This site on a Dabb family protein from Microbacteriaceae poses a problem of mixed chemistry. Its helices and strands set aromatic and greasy side chains among acidic and basic ones, so an antibody must cover nonpolar surface while accommodating the charges beside it.

Target sequence: MIRHCSLWKFTDNAPAGLMEELTDAFYAAAGEIPSVRACHVGENMGYLPTNHDFALTIDFDDLDGYREYVAHDRHMELFKSYLEPYLESRAAVQFELRAD

Starting antibody Fv: VH: EVQLVESGGGLVQPGGSLRLSCAASGFTISDYWMHWVRQAPGKGLEWIGEIYSPRNEINVHEKFKDRFTISVDKAKNSAYLQMNSLRAEDTAVYYCTRMWEPDEFGLDIAVWGQGTLVTVSS VL: DIQLTQSPSSLSASVGDRVTITCRASESIYEYSMNWLQWYQQKPGKAPKLLIYAAKWLESGVPSRFSGSGSGTDFTLTISSLQPEDFATYYCQQSGDGYTFGQGTKLEIK

Predicted complex (target, then binder):
Amino acid sequence: MIRHCSLWKFTDNAPAGLMEELTDAFYAAAGEIPSVRACHVGENMGYLPTNHDFALTIDFDDLDGYREYVAHDRHMELFKSYLEPYLESRAAVQFELRAD
Amino acid sequence: EVQLVESGGGLVQPGGSLRLSCAASGFTISDYWMHWVRQAPGKGLEWIGEIYSPRNEINVHEKFKDRFTISVDKAKNSAYLQMNSLRAEDTAVYYCTRMWEPDEFGLDIAVWGQGTLVTVSS
Amino acid sequence: DIQLTQSPSSLSASVGDRVTITCRASESIYEYSMNWLQWYQQKPGKAPKLLIYAAKWLESGVPSRFSGSGSGTDFTLTISSLQPEDFATYYCQQSGDGYTFGQGTKLEIK
């Protein structure tokens, strides 16, 4: 099982309500993408001044599942609608979950 | 602003060698697969090879693998194409490029340099 | 190598025309729910510019008159209303197995 983590920072011109719309859209897309085993998204709670604005975790069985997710039309639509216009920066990592 | 700038092109005799440089700015070259592509005058685009330097993963097309090698110098944020045993048909504009790759959330666009001309002639 | 064949090799068209260019792959380039096919525009003396990636998605800053379609082995680039700045050579490129470019289609203004 692999976990993908992504942290996003949005531009100052991002519209009010962007994070709520993005949250709803991601959960809807995750439900349509067969390779997604778990999905969690959330807005920064503001505990530290250097935090990013938004976070995403998605679980897959393997790397092929991640590749199918990235290529899926529902994911590409999210990118074009919410990220391409407003994303300033991101950081990401994929790591293997320990078996228990 | 992300940029790639090729250099090192010029006139060389058949059988000679030439090293092309590709300087990257606005991004860290070792974070990406870097590619070399050439275009002979009046002809189409031809892929030469690629490198992912952190893992030293290098793929060069069978056509070139005996004569061309690709490397990266991380400290100079630059890629290199070493060309040996040059022939007249190697006359072309040589581009370095960071091609589009699927990225879940990437803003990573395709980037091409303006190219450097290599002329192989007596 | 997967070979790409473009049609036509050249064409002449007028401003405002709808233009269609095709690209045929020697074997399917559909993998991981994606068609690994890109379209580039190249003007004389300039580097190639990416227009379309994964068969149908526009690169940032590309006008909406450009569109891509197709799947598997047969792909199409369409310009819905040709503009003077669209005079160029167009290439398809696959990245499904290695990297290959089509031979190019030269678009000239009549």

Every structure and binding outcome here is computed, and none has been measured. Residues are numbered sequentially along each chain. Each step is compared with the working design, the best one so far.

## Step 1: Heavy-chain 104

What does heavy-chain E104I do in CDR-H3? It is expected to leave affinity about the same, and the working design stands. Glutamate hydrogen-bonds to target H4 and Y69 and rests against H75, whereas isoleucine finds no steady partner. The contacts do not explain why losing them costs so little.

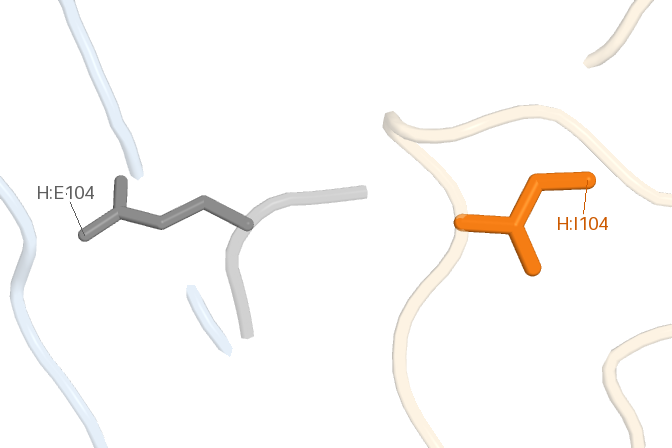
Heavy-chain E104I, with the old binder laid onto the new pose, the old side chain gray and the new orange; target residues, blue in these close-ups, are too distant to be drawn here. Here and below, any dashes link polar atoms that lie close in one sampled model; the text counts only contacts that most of the models share.

## Step 2: Heavy-chain 105

How does heavy-chain F105D, next along the loop, fare? It is expected to enhance affinity greatly and enters the working design. Phenylalanine lies against target S6, W8 and R90, with a backbone hydrogen bond to R90. Aspartate still touches W8 and R90, but now hydrogen-bonds to the first and forms a salt bridge with the second. Its carboxylate probably satisfies polar groups that the ring only covers.

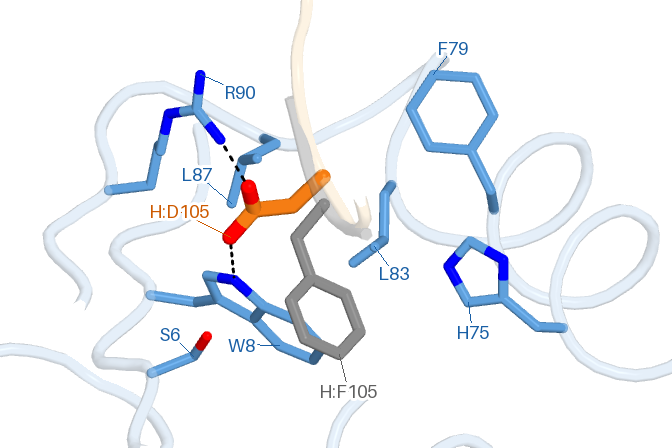
Heavy-chain F105D with target S6, W8 and R90.

## Step 3: Two loops

What follows from heavy-chain L107F with light-chain Y32F and S33G? The variant is less likely to bind, by the model, and is set aside. Heavy-chain 107 still meets target L87. In CDR-L1, F32 stays against target D64 and R67 but lacks the hydroxyl that bonds to D64, and G33 only grazes target A71. The lost bond may matter, though no replacement is tested alone.

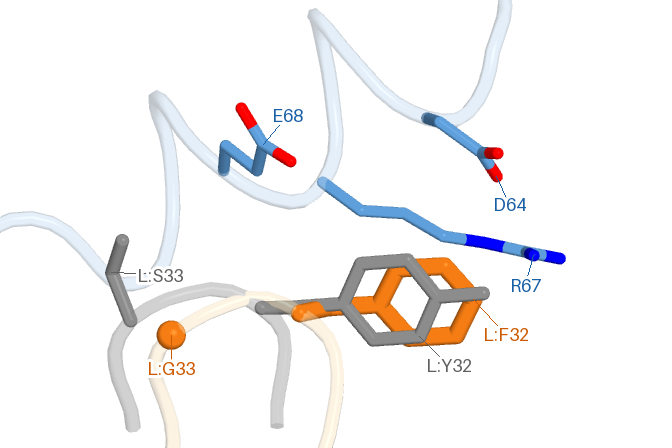
Light-chain Y32F and S33G with target D64, R67 and E68.

## Step 4: Three loops

How do heavy-chain G106S and light-chain S33T and Y53E combine? They are expected to reduce affinity sharply and are dropped. Heavy-chain S106 reaches target F79, and light-chain T33 reaches target H72. In CDR-L2, position 53 trades ring packing on target M76 for a salt bridge with K80. An exposed ion pair may repay little of that lost packing, but any of the three could be responsible.

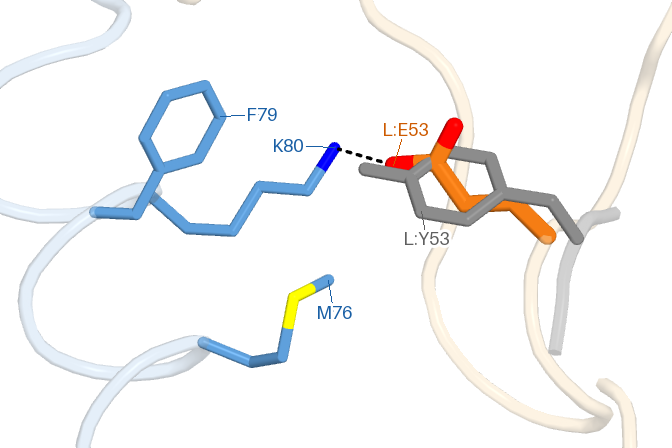
Light-chain Y53E with target M76, F79 and K80.

## Step 5: Heavy-chain 102

What happens with heavy-chain P102N? By the model, binding becomes much less likely, so proline stays. Both residues merely brush target V70, yet heavy-chain E104 and D105 lose their packing and hydrogen bond, respectively, to target W8. Light-chain Y32 also loses its bond to target D64. Proline restricts the backbone and may hold CDR-H3 in shape for its neighbors.

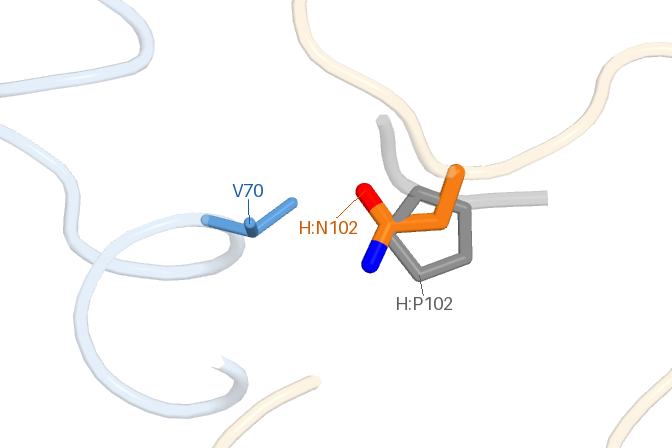
Heavy-chain P102N with target V70.

## Step 6: Heavy-chain 106, light-chain 32

What comes of heavy-chain G106N with light-chain Y32D? The pair is expected to enhance affinity, and both join the working design. N106 only skims target F79. D32 keeps contact with target R67 but gives up the hydrogen bond to D64, placing like charges close together. Elsewhere, heavy-chain D103 gains a hydrogen bond to target Y66, and heavy-chain L107 meets target E84. The benefit may therefore be indirect, and neither replacement can claim it alone.

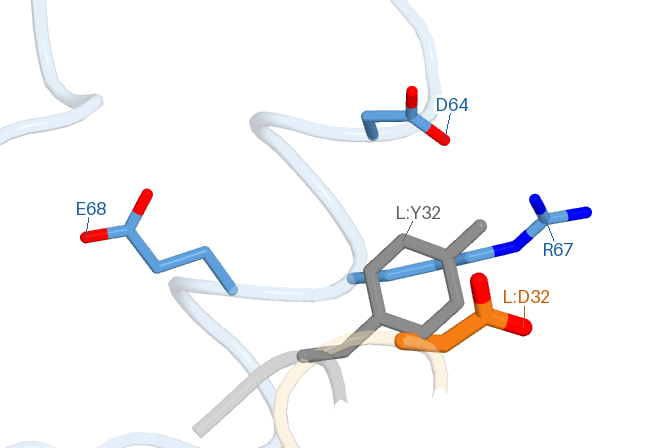
Light-chain Y32D with target D64, R67 and E68.

## Step 7: Light-chain 33, 53 and 60

Where do light-chain S33M, Y53M and S60T lead? They are expected to reduce affinity and are not kept. M33 touches target E68 as serine does, and framework T60 gains a hydrogen bond to target E84. M53, however, loses tyrosine's packing on target M76 and its hydrogen bond to K80, which is a plausible but unisolated cause.

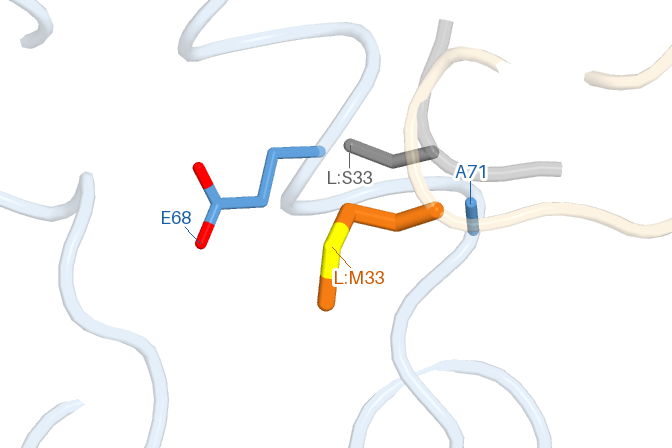
Light-chain S33M with target E68 and A71.

## Step 8: Acid length

What does the extra methylene of heavy-chain D105E do? It makes binding far less likely, by the model, and aspartate remains. Glutamate preserves the bond to target W8 and the salt bridge with R90, while adding a bond to S6 and contact with L83 and L87. These contacts do not explain the decline. The longer, more flexible acid may be costlier to hold in place.

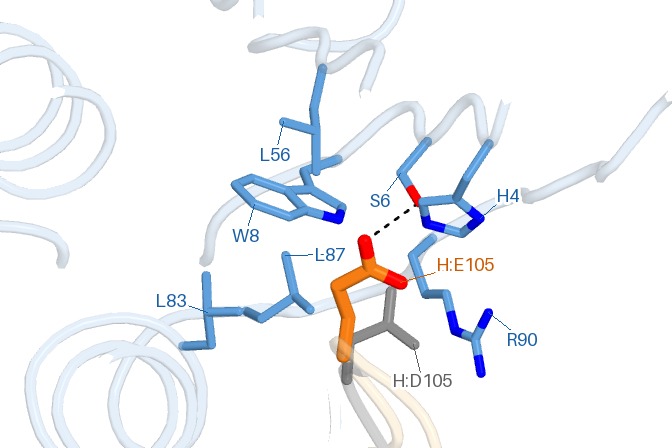
Heavy-chain D105E with target S6, W8, L83, L87 and R90.

## Step 9: Three acidic positions

How do heavy-chain E104D and D105F fare with light-chain D32Y? A large reduction in affinity is expected, and the working design is unchanged. Heavy-chain D104 still bonds to target H4 and Y69 but loses S6 and W8. Light-chain Y32 recovers its bond to target D64. Heavy-chain F105 has no bond to target W8 and hardly reaches R90, so undoing step 2 probably contributes.

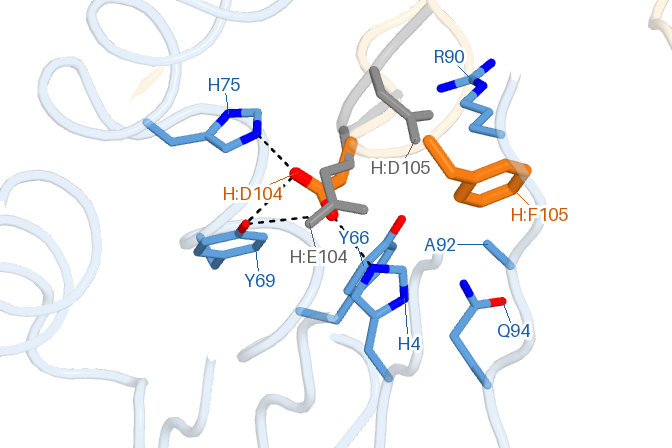
Heavy-chain E104D and D105F with target H4, Y69, H75 and R90.

## Step 10: Light-chain 34 and 57

What is the effect of light-chain M34I and W57V? The antibody is much less likely to bind, by the model, and both are discarded. M34 sits against target A71, and W57 covers target D73 and M76. The variant cannot be placed reliably, so its contacts are unknown. Shorter, branched side chains may fail to span this helical surface.

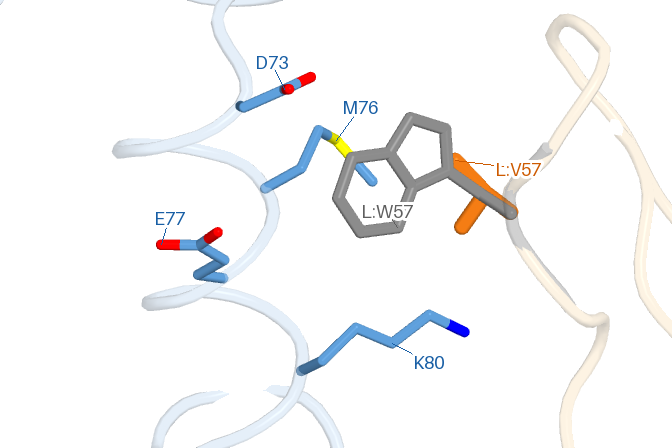
Light-chain W57V, laid onto the earlier design's pose, with target D73, M76, E77 and K80.

## Step 11: A phenol at 105

How does heavy-chain D105Y compare? It is expected to reduce affinity greatly and is not adopted. Tyrosine bonds to target H4 and spreads over S6, W8, R90 and A92, but forfeits the W8 hydrogen bond and the R90 salt bridge. Heavy-chain D103 and E104 lose bonds too. Broader coverage apparently cannot replace this polar network.

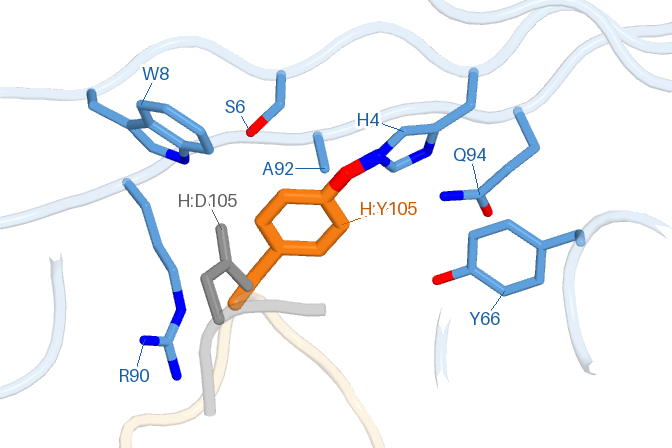
Heavy-chain D105Y with target H4, S6, W8, R90 and A92.

## Step 12: Heavy-chain 105 and 106

What do heavy-chain D105M and N106W bring? Binding is far less likely, by the model, so neither is retained. M105 leaves target W8 and R90 for L83, while W106 goes beyond asparagine's glancing contact to cover target F79, L83 and L87. The added nonpolar contact seems not to offset aspartate's lost interactions, though tryptophan's own effect is unknown.

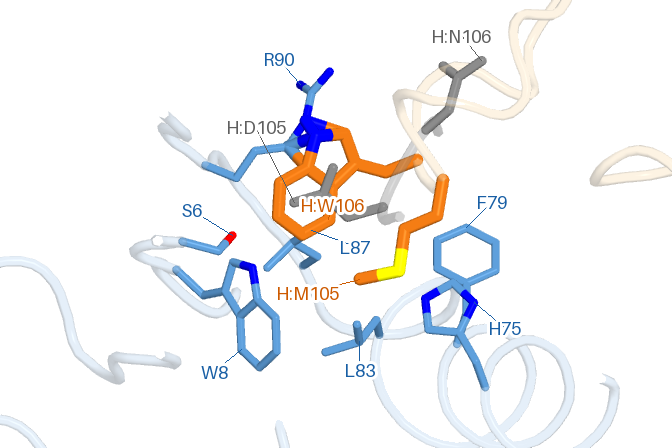
Heavy-chain D105M and N106W with target W8, F79, L83, L87 and R90.

## Step 13: Both chains

What results from heavy-chain D105S with light-chain K56G and L58P? Affinity is expected to fall steeply, and the set is dropped, with no dependable structure to inspect. It removes the charges that pair heavy-chain D105 with target R90 and light-chain K56 with target D73. Proline might also disturb the backbone bond from light-chain framework L58 to target K80.

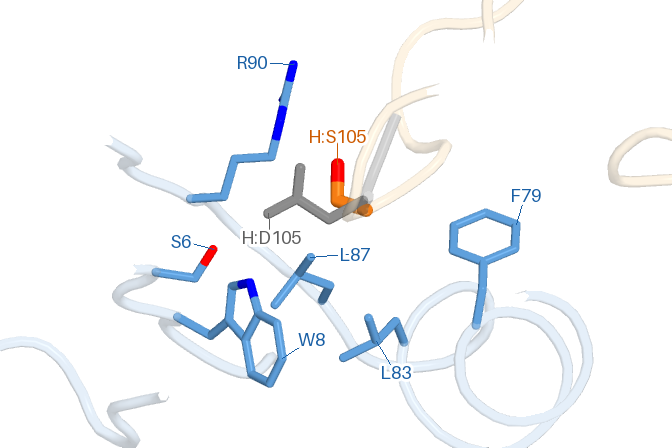
Heavy-chain D105S with target S6, W8 and R90.

## Step 14: Heavy-chain 105, light-chain 33

How does heavy-chain D105F pair with light-chain S33K? The model makes this variant much less likely to bind, and it goes no further. K33 adds a salt bridge with target E68. F105 lies against target S6, W8, R90 and A92 without aspartate's polar bonds. Given step 2, phenylalanine is the likelier cause.

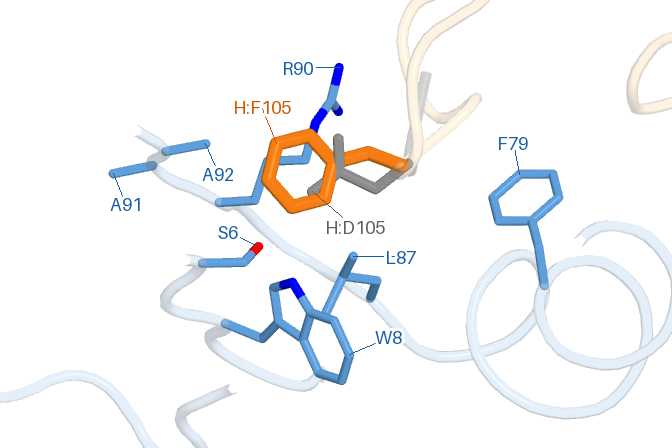
Heavy-chain D105F with target S6, W8, R90 and A92.

## Step 15: Proline at 105

What about heavy-chain D105P? It is expected to reduce affinity, though less severely than glutamate or tyrosine, and aspartate stays. Proline contacts target F79 and L83 in place of W8 and R90, and heavy-chain E104 loses its backbone bond to target H75. Its compact ring may fit more easily than those larger residues, but it cannot pair with arginine.

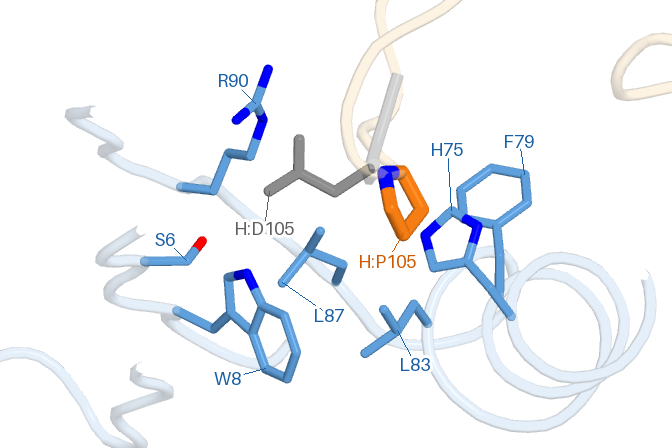
Heavy-chain D105P with target W8, F79, L83 and R90.

## Step 16: CDR-H3 and CDR-L1

What follows from heavy-chain D103I and I109R with light-chain S33Y? Together they are expected to enhance affinity, and all enter the working design. Heavy-chain I103 gives up aspartate's bond to target Y66 and salt bridge with R90, while position 109 has no steady contact before or after. Light-chain Y33 extends serine's contact with target E68 to D64 and R67 and hydrogen-bonds to D64, much as light-chain Y32 originally does. This may drive the gain, but it is not tested separately.

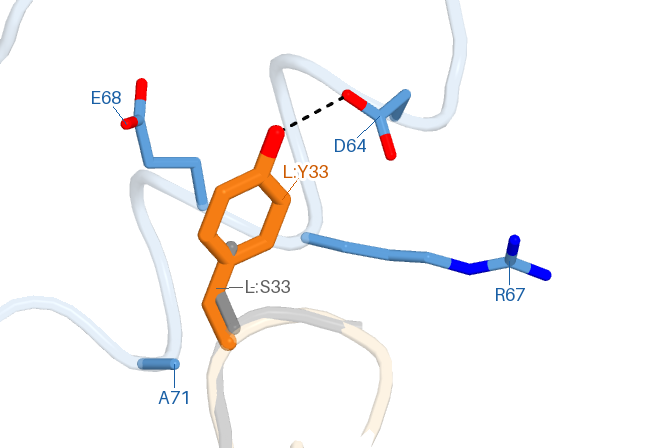
Light-chain S33Y with target D64, R67, E68 and A71.

## Step 17: Light-chain 53 and 56

How do light-chain Y53W and K56D fare? They are expected to reduce affinity substantially and are left out. W53 keeps contact with target M76 and adds F79. D56 loses lysine's salt bridge with target D73 and finds no stable partner. Reversing the charge near that acid is a likely cause, although the larger ring may contribute.

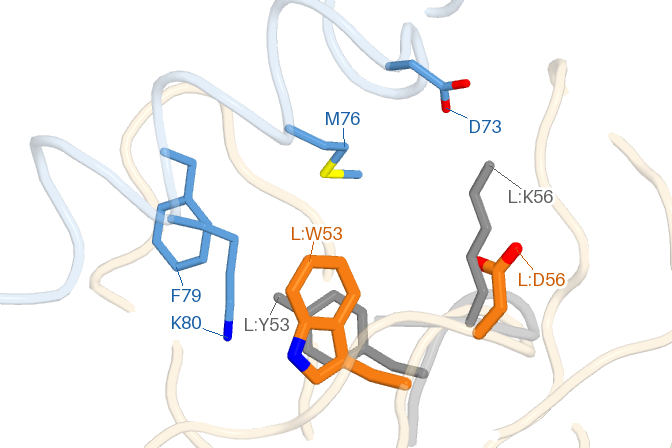
Light-chain Y53W and K56D with target D73, M76, F79 and K80.

## What the predictions favor

The best design comes from step 16 and carries heavy-chain D103I, F105D, G106N and I109R with light-chain Y32D and S33Y. It is far more likely to bind than the start, by the model, and its interface is predicted with confidence.

Final antibody Fv: VH: EVQLVESGGGLVQPGGSLRLSCAASGFTISDYWMHWVRQAPGKGLEWIGEIYSPRNEINVHEKFKDRFTISVDKAKNSAYLQMNSLRAEDTAVYYCTRMWEPIEDNLDRAVWGQGTLVTVSS VL: DIQLTQSPSSLSASVGDRVTITCRASESIYEDYMNWLQWYQQKPGKAPKLLIYAAKWLESGVPSRFSGSGSGTDFTLTISSLQPEDFATYYCQQSGDGYTFGQGTKLEIK

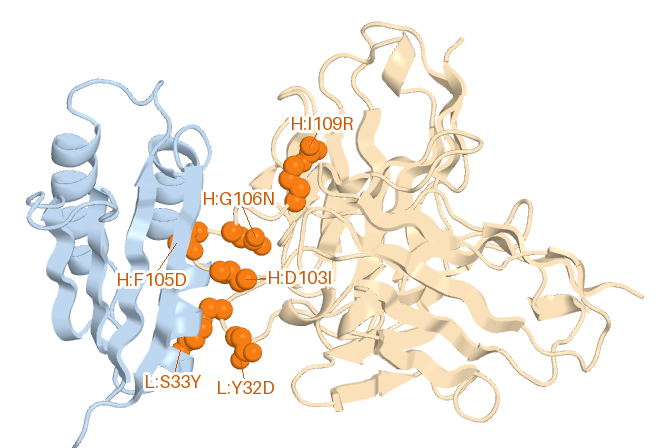
The whole final complex, with the target pale blue, the binder pale orange and side chains that differ from the start as orange spheres.

The predictions most clearly favor a short acid at heavy-chain 105, bonded to target W8 and paired with R90. A longer acid, an aromatic ring or proline there is disfavored. Proline is preferred to asparagine at heavy-chain 102, probably for loop shape. Heavy-chain E104 bonds to target H4, S6 and Y69, although isoleucine does about as well in the starting design, and heavy-chain L107 supplies nonpolar contact with target L87.

Evidence for the light chain comes from combined replacements and is less certain. It favors a CDR-L1 tyrosine reaching target D64, R67 and E68, methionine at 34 against target A71, aromatic rings at 53 and 57 over target M76, and lysine at 56 opposite target D73. Avoid shrinking those rings or reversing that charge, and do not assume that added contacts mean higher predicted affinity.